User: Here is an antibody Fv modelled against arsenate reductase from Betaproteobacteria. How does it sit?

Target: MKLYGIPNCDTVKKARTWLTEQGHDYEWHDFKKNGVSRELLAGWIARTGWEPLVNRQGTTWRKLDEATKAGVVDAESAIAVMLAQPSVIKRPVLERDGQITVGYKPELYQGIFG

Starting design: VH: EVKLEESGGGLVQPGGSMKLSCAASGFTFSFFAMDWVRQSPEKGLEWVAEINTKAAGSAIHYAESVKGRFTVSRDDSKSSVYLQMNSLRAEDTGIYYCSGLVQRYWGQGTLVTVSA VL: QVVLTQSPGIMSASPGEKVTITCSASSSVDFIYWFQQKPGTSPKLWIYSTSKLASGVPARFRGSGSGTSYSLTISRMEAEDAATYYCQQRNRKPLTFGGGTKLEIK

The two are predicted to dock like this:
Amino acid sequence: MKLYGIPNCDTVKKARTWLTEQGHDYEWHDFKKNGVSRELLAGWIARTGWEPLVNRQGTTWRKLDEATKAGVVDAESAIAVMLAQPSVIKRPVLERDGQITVGYKPELYQGIFG
Amino acid sequence: EVKLEESGGGLVQPGGSMKLSCAASGFTFSFFAMDWVRQSPEKGLEWVAEINTKAAGSAIHYAESVKGRFTVSRDDSKSSVYLQMNSLRAEDTGIYYCSGLVQRYWGQGTLVTVSA
Amino acid sequence: QVVLTQSPGIMSASPGEKVTITCSASSSVDFIYWFQQKPGTSPKLWIYSTSKLASGVPARFRGSGSGTSYSLTISRMEAEDAATYYCQQRNRKPLTFGGGTKLEIK
């Protein structure tokens, strides 16, 4: 399984700690170091839609100009911004058994693995 | 307010060359692919070229009718996109628009006339 | 490449009439985009992702369809709706437009 995110994000750290403590191996993917591809994002959007993947609560999103923010209204516009600024992607993203899970809460991960 | 302004159009002889410019403001230009689209009474709207961002691999695509004759480029530091048009033909006559933010915004266009 | 065929090429409608413009694709696409253009102006994005109205577009406009068959509908024609409407697909390069539908007011 794969875990995607930014290493210094508190939510990502909690997810990685939970996975390690529960004995689950995963491949780590750093959005900033490795980037993201259009194909990866399109695949996630096909499964969850684009809206759950865009972190509108984060500082990176809030620093965007108003026309750019207002212009993110579909998959294509969301992909453009996520490619340019991977920090707008809601994290972590867990990919397991053909499913993706966006964000981390202990009860969410317990439901997936339990 | 988003603004796209094309310039560089005019009258040119068949076989001649011309370079169009498009200056963008009011959105983060470097995040989005930019397109050139042309319009004539005979053919309506016709997509000409796309230039993508560095983050998207800097991919460039052309309509078959202009491939090998037209070159699209961008300068993110100037928020500008360009279209170098060579070996111009009468069929290239039309209004040339630039468009951005997934073709949500369009400029007012610049007229290119290819005539002997 | 995906060919988009619009019908009709030209039509007239009286105020208050329902108007339907169609866009047929030569192969299946996920979404169709509609642009409105009035004489002497550039095209404006009117409907995106098949059914979503762009900012400032009146609620009397509706987009619908799937696969190879799409339409733009005006529930009650108004004089300001007289324009040429173009459909576009963005699934495959080259990006392609329909030939346009000129909508006139009677």

Advisor: Its heavy and light chains, marked H: and L:, lie across a largely helical patch. Numbering is sequential along each chain, and residues without a prefix belong to the target. Every structure and outcome here is a computer prediction, not a measurement.

In CDR-H1, H:Thr28 hydrogen-bonds to Asp65 and Thr68, H:Phe31 lies against Leu64, Ala84 and Gln85, and H:Phe32 covers Thr68, Ala80 and Val81. H:Ala55 meets Leu83, H:Leu101 meets Gly71, and H:Val102 rests on Glu76 and Ser77. L:Tyr48 leans on Val73, while L:Arg90 forms a salt bridge with Glu76.

User: What does H:S30G do? This CDR-H1 serine has no stable contact with the target.

Advisor: It is expected to reduce affinity sharply. Glycine makes no lasting contact either, so the contacts do not explain the drop.

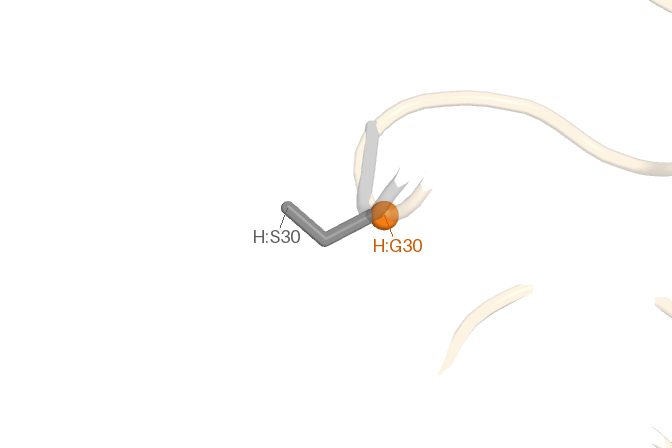
H:S30G, with no target residue near enough to draw; close-ups show the old side chain in gray, the new in orange and target residues in blue. Throughout, dashed lines are the polar contacts of just the one model drawn; the discussion ignores those that don't recur across predictions.

User: And H:T28L, replacing the threonine that bonds to Asp65 and Thr68?

Advisor: This variant comes out far behind in the prediction, with no reliable placement on the target. Leucine is bulkier and lacks a hydroxyl, which probably costs the side-chain bond to Asp65.

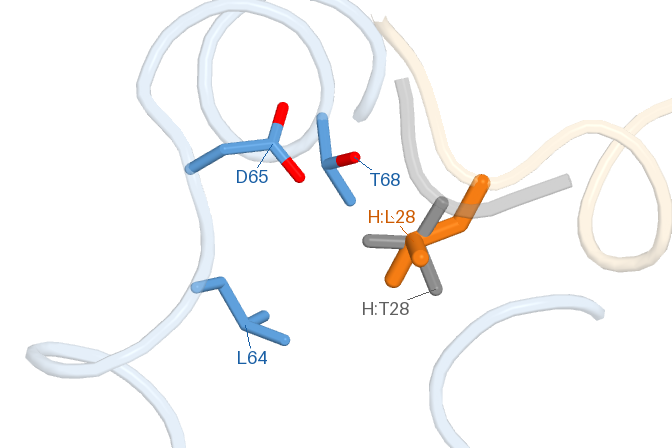
H:T28L beside target Leu64, Asp65 and Thr68.

User: What about H:T28V, at that same hydrogen-bonding threonine?

Advisor: Again a large reduction in affinity is expected, and the pose is uncertain. Valine has nearly the shape of threonine, so the two mutations together point to the hydroxyl as the feature that matters.

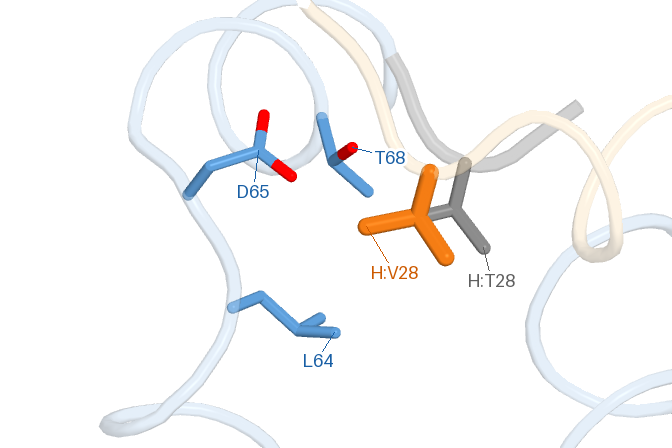
H:T28V with target Leu64, Asp65 and Thr68.

User: H:F32L replaces the ring lying over Thr68, Ala80 and Val81. How does it fare?

Advisor: It is expected to enhance affinity and becomes the current lead. Leucine keeps only Thr68, and the pose shifts. H:Thr28 gains packing against Leu64 and hydrogen bonds to the backbones of Lys63 and Asp65, while losing its bond to Thr68. H:Phe31 leaves Ala84, and H:Ala55 leaves Leu83. The smaller side chain may let the loop settle more comfortably against the target.

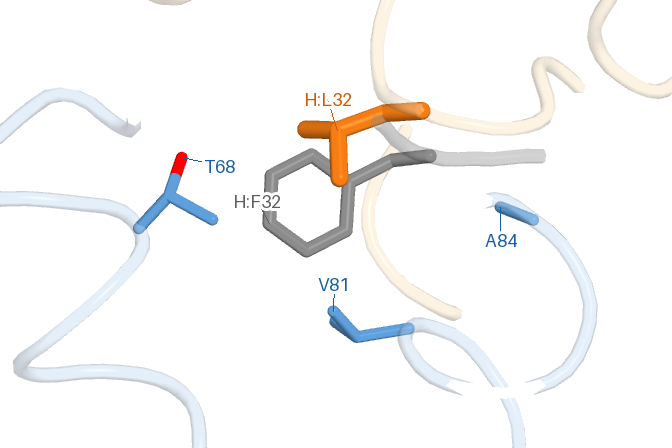
H:F32L with target Thr68, Val81 and Ala84, the old binder laid onto the new pose.

User: What happens with H:S30G on this lead, where the serine just grazes Gln85?

Advisor: The prediction is essentially unchanged, so the lead stays. Glycine also brushes Gln85. The same mutation was costly in the starting design, which suggests its effect depends on the surrounding loop or pose.

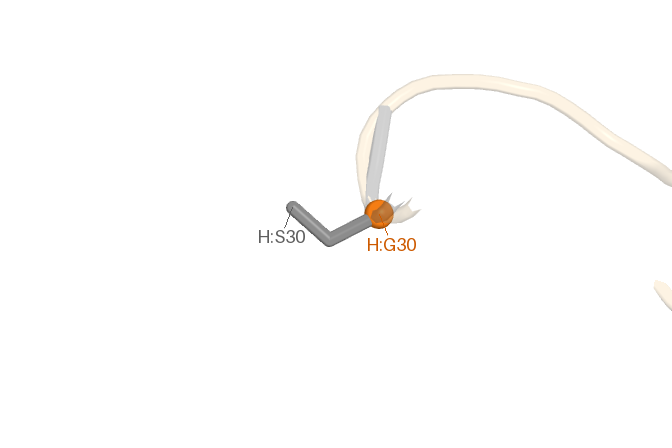
H:S30G, with no target residue close enough to show.

User: H:Phe31 now nestles against Thr60, Lys63, Leu64 and Gln85, with a backbone hydrogen bond to Gln85. What about H:F31K?

Advisor: It falls far behind in the prediction and has no dependable pose. A positive charge is plausibly unwelcome against nonpolar Leu64 and beside the like-charged Lys63.

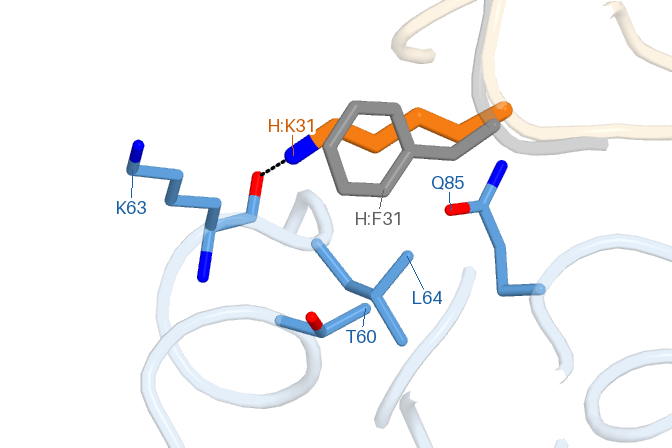
H:F31K among target Thr60, Lys63, Leu64 and Gln85.

User: In CDR-H3, H:Tyr105 hydrogen-bonds to Thr68, including its backbone. What does H:Y105T do?

Advisor: It is expected to reduce affinity. Threonine holds no stable contact, probably because its hydroxyl cannot reach as far. H:Val102 gains Ser77 and L:Phe31 gains Ala75, but H:Thr28 loses its bond to Lys63, H:Leu101 leaves Gly71, and L:Arg90 stops packing against Glu76.

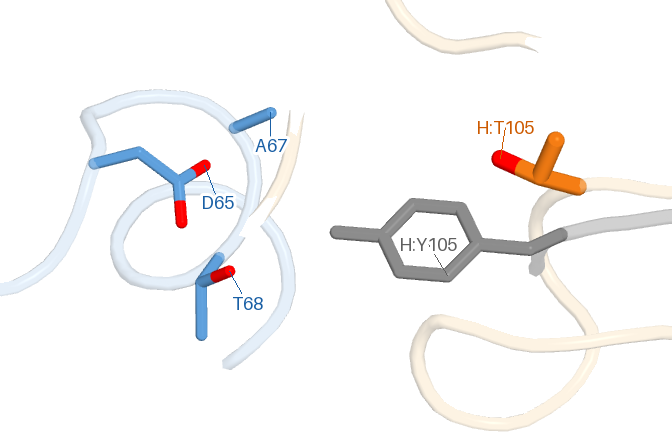
H:Y105T near target Asp65, Ala67 and Thr68.

User: And H:N52G in CDR-H2, where the asparagine rests on Ala84?

Advisor: Predicted affinity drops steeply. Glycine has no persistent contact with the target. Removing the side chain likely leaves a gap beside Ala84 and may also loosen the loop.

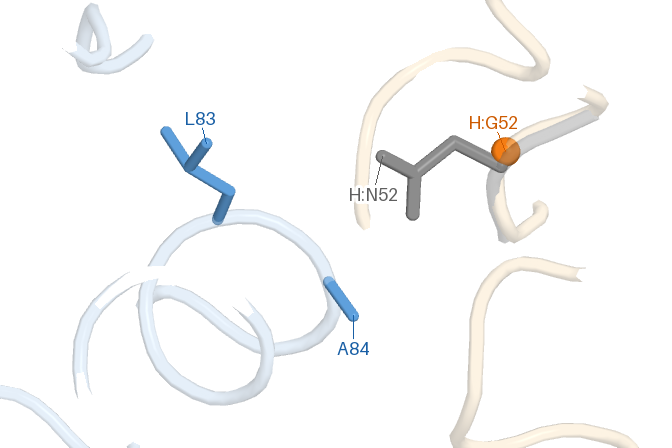
H:N52G beside target Leu83 and Ala84.

User: Its neighbor H:Thr53 lies against Ala84 and hydrogen-bonds to that residue's backbone. How does H:T53S compare?

Advisor: It comes out well behind in the prediction, by a large margin, with no trustworthy pose. Serine retains a hydroxyl, so the missing methyl may be what packs against the target or holds that hydroxyl in position.

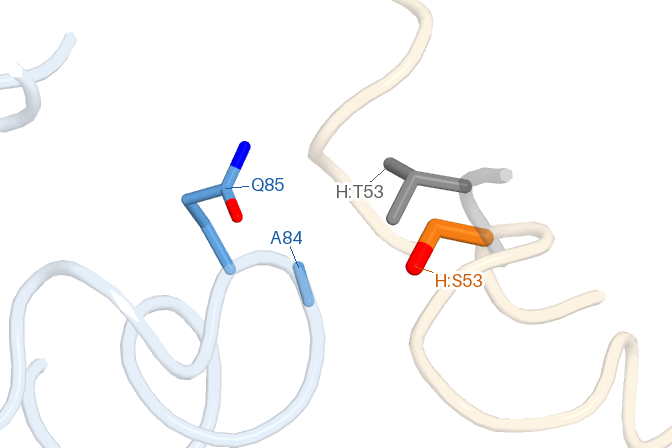
H:T53S with target Ala84 and Gln85.

User: In CDR-L3, L:Asn91 only skims Arg38. What about L:N91Y?

Advisor: The variant comes out behind in the prediction. Tyrosine likewise only skims Arg38. Elsewhere H:Arg104 gains a bond to the Gly71 backbone, but L:Asp30 comes close to Glu76, and repulsion between those acids may contribute to the loss.

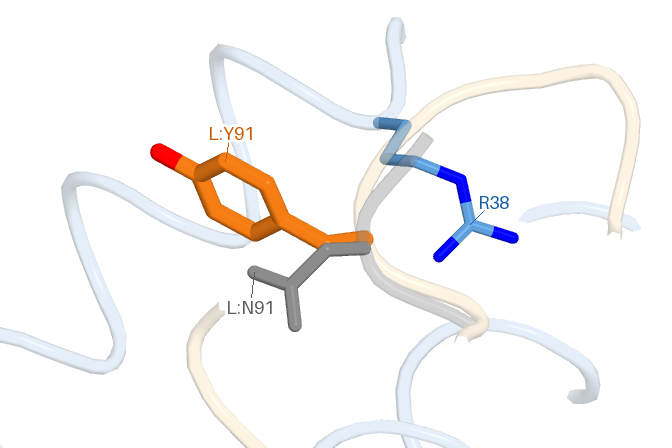
L:N91Y near target Arg38.

User: H:Leu101 in CDR-H3 sits against Thr68 and Gly71. What does H:L101I do?

Advisor: A reduction in affinity is expected. Isoleucine touches Ala67 and Thr68, letting go of Gly71. H:Val102 picks up Ser77 and Ala80, and L:Ser49 packs against Asp74, but H:Tyr105 loses its bonds to Thr68. Branching closer to the backbone may nudge the loop out of its preferred position.

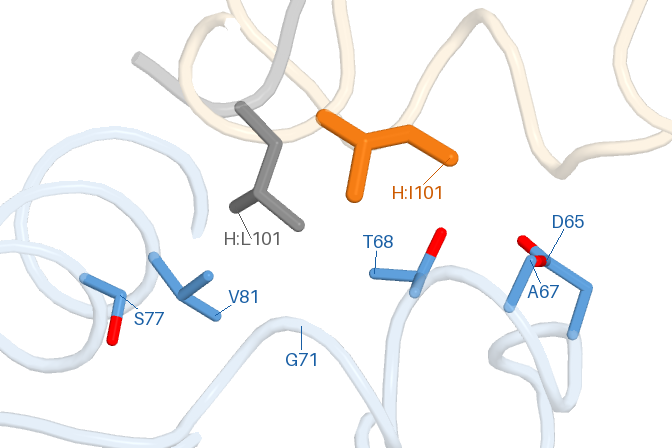
H:L101I with target Ala67, Thr68 and Gly71 among the surrounding residues.

User: And H:G26S, at a CDR-H1 glycine in faint contact with Asp65?

Advisor: It ends up behind the current lead in the prediction. Serine does hydrogen-bond to Asp65, and H:Thr28 gains packing there. However, H:Thr28 loses its bond to Lys63 and the one from its own backbone to Asp65, while H:Leu101 leaves Thr68. The new bond seems to come at the expense of the existing arrangement.

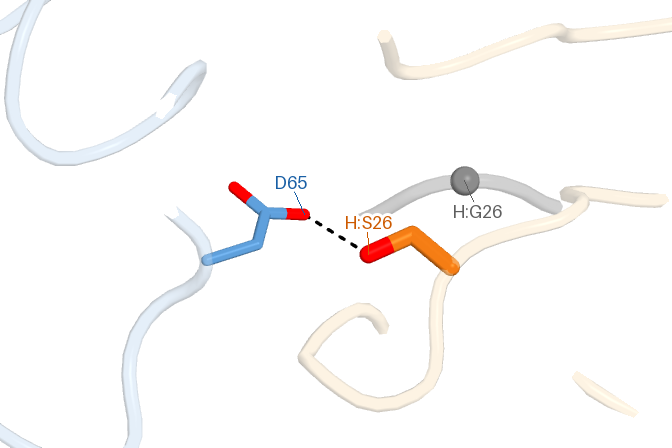
H:G26S beside target Asp65.

User: What about H:S30D, at the serine that grazes Gln85?

Advisor: Expected affinity stays about the same, and the lead is retained. Aspartate makes the same glancing contact. In this pose, the position appears too peripheral for either glycine or a negative charge to matter much.

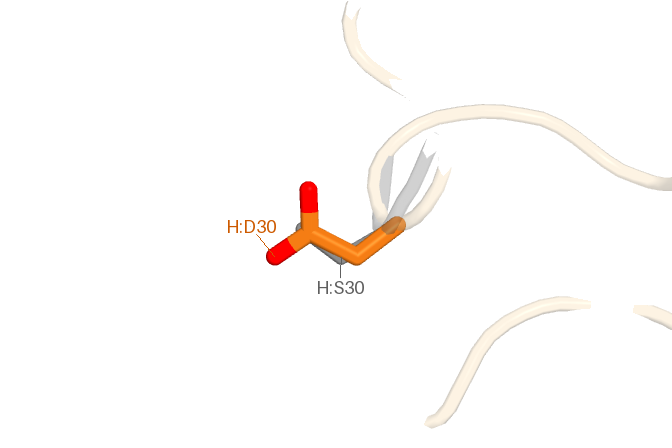
H:S30D, with no target residue within drawing range.

User: The framework residue L:Tyr48 lies against Val73 and Asp74. How does L:Y48E fare?

Advisor: It is expected to reduce affinity greatly. Glutamate gives up the ring's packing and puts a negative charge near Asp74, a likely source of repulsion. L:Ser49 gains packing against Asp74, and L:Lys52 and H:Arg104 bond to the backbones of Val73 and Gly71 respectively, apparently without making up the difference.

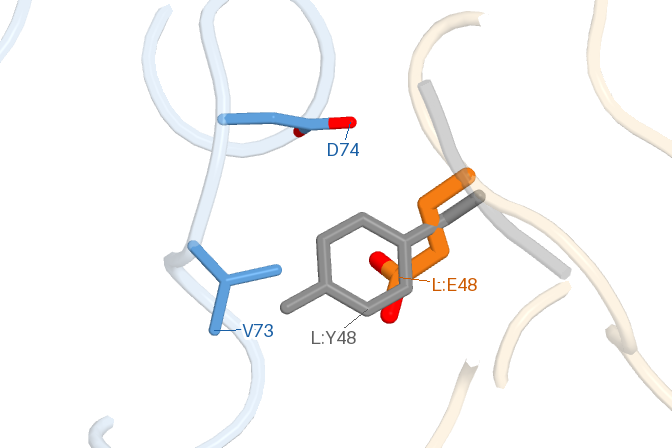
L:Y48E next to target Val73 and Asp74.

User: Next door in CDR-L2, L:Ser49 hydrogen-bonds to Asp74. What does L:S49Y do?

Advisor: The prediction puts it far behind, and no convincing pose emerges. Tyrosine carries its hydroxyl at the end of a large ring, which probably cannot fit where serine meets Asp74.

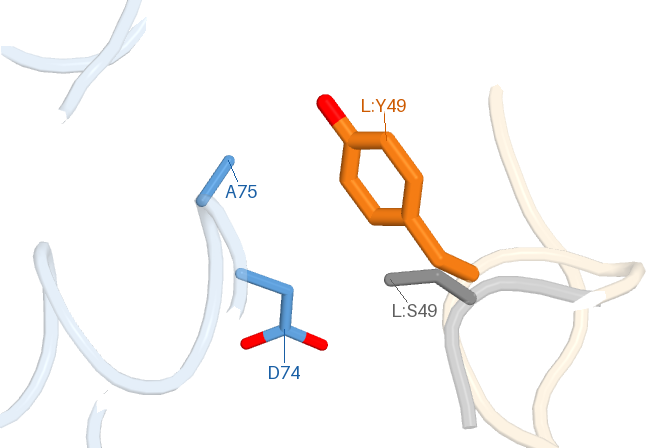
L:S49Y beside target Asp74 and Ala75.

User: What about H:F31M, replacing the phenylalanine against Thr60, Lys63, Leu64 and Gln85?

Advisor: This variant comes out ahead in the prediction and becomes the current lead, keeping H:F32L. Methionine preserves all those contacts, including the backbone bond to Gln85. H:Thr28 gains packing against Asp65 but loses its bonds to the Lys63 and Asp65 backbones. The contacts alone do not explain the gain, though a flexible chain may fit better than a rigid ring while avoiding lysine's charge.

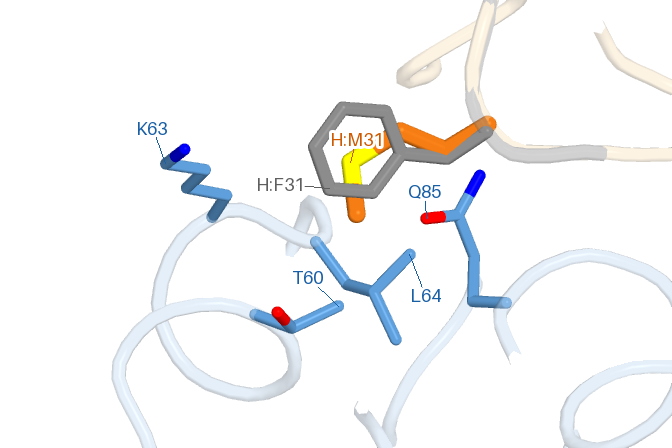
H:F31M among target Thr60, Lys63, Leu64 and Gln85.

User: In CDR-L1, L:Tyr33 hydrogen-bonds to Asp74 and rests against Glu76. And L:Y33W?

Advisor: It is expected to reduce affinity. Tryptophan keeps both interactions, so the contacts offer no clear reason.

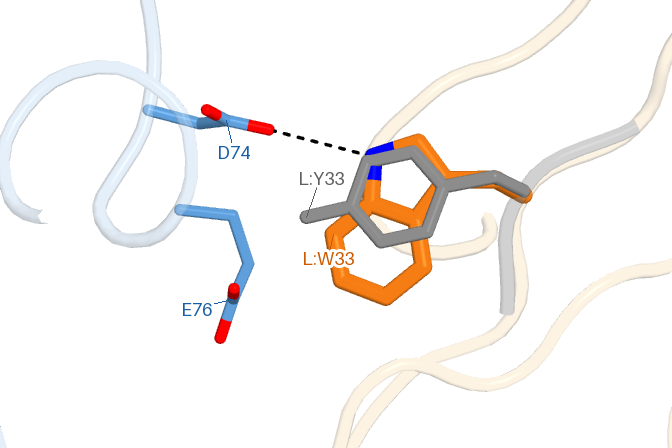
L:Y33W with target Asp74 and Glu76.

User: What does H:L32Y do, at the leucine touching Thr68?

Advisor: It lands far behind in the prediction, without a reliable pose. Since leucine also outperformed phenylalanine here, the site seems to prefer a smaller aliphatic side chain to an aromatic ring.

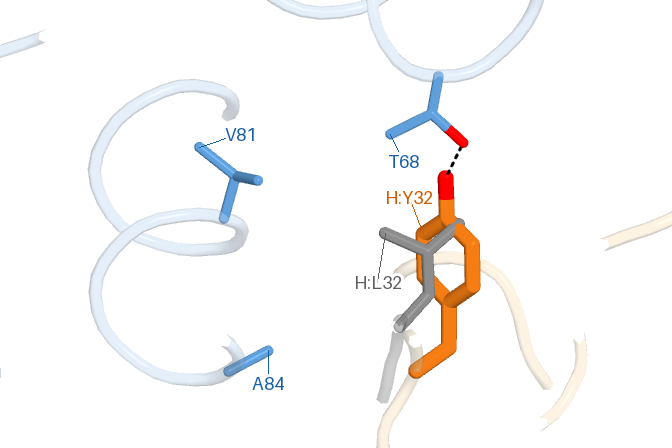
H:L32Y near target Thr68, Val81 and Ala84.

User: Which design is best overall?

Advisor: The one carrying H:F31M/F32L. It comes out far ahead of the starting design in the prediction, and its interface is modelled with confidence.

Final design: VH: EVKLEESGGGLVQPGGSMKLSCAASGFTFSMLAMDWVRQSPEKGLEWVAEINTKAAGSAIHYAESVKGRFTVSRDDSKSSVYLQMNSLRAEDTGIYYCSGLVQRYWGQGTLVTVSA VL: QVVLTQSPGIMSASPGEKVTITCSASSSVDFIYWFQQKPGTSPKLWIYSTSKLASGVPARFRGSGSGTSYSLTISRMEAEDAATYYCQQRNRKPLTFGGGTKLEIK

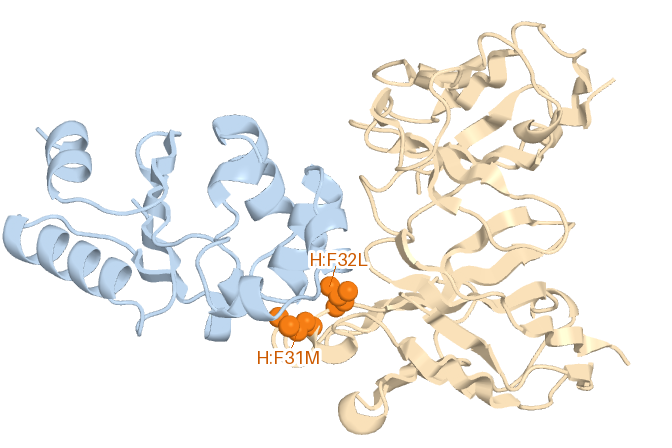
The whole final complex, with the target in pale blue, the binder in pale orange and the side chains that differ from the start as orange spheres.

User: So what does this target want from a binder?

Advisor: In CDR-H1, the predictions favor a small hydroxyl-bearing residue, H:Thr28, at Asp65, and flexible nonpolar side chains nearby: H:Met31 against Thr60, Lys63, Leu64 and Gln85, and H:Leu32 against Thr68. They favor keeping H:Asn52 and H:Thr53 at Ala84, H:Leu101 over Thr68 and Gly71, and the long reach of H:Tyr105 to Thr68.

Around Val73, Asp74 and Glu76, they favor uncharged hydroxyl-bearing residues of the right size: the rings of L:Tyr33 and L:Tyr48 and the small L:Ser49. L:Arg90 and L:Asn91 complete the interface through backbone bonds to Arg38.

They argue against a nonpolar replacement for H:Thr28, a positive charge beside Lys63, a negative charge beside Asp74, rings in place of H:Leu32 or L:Ser49, and trimming the CDR-H2 side chains at Ala84. H:Ser30 looks tolerant, but only in the shifted pose, and an added hydrogen bond, as with H:G26S, need not help if it disturbs its neighbors.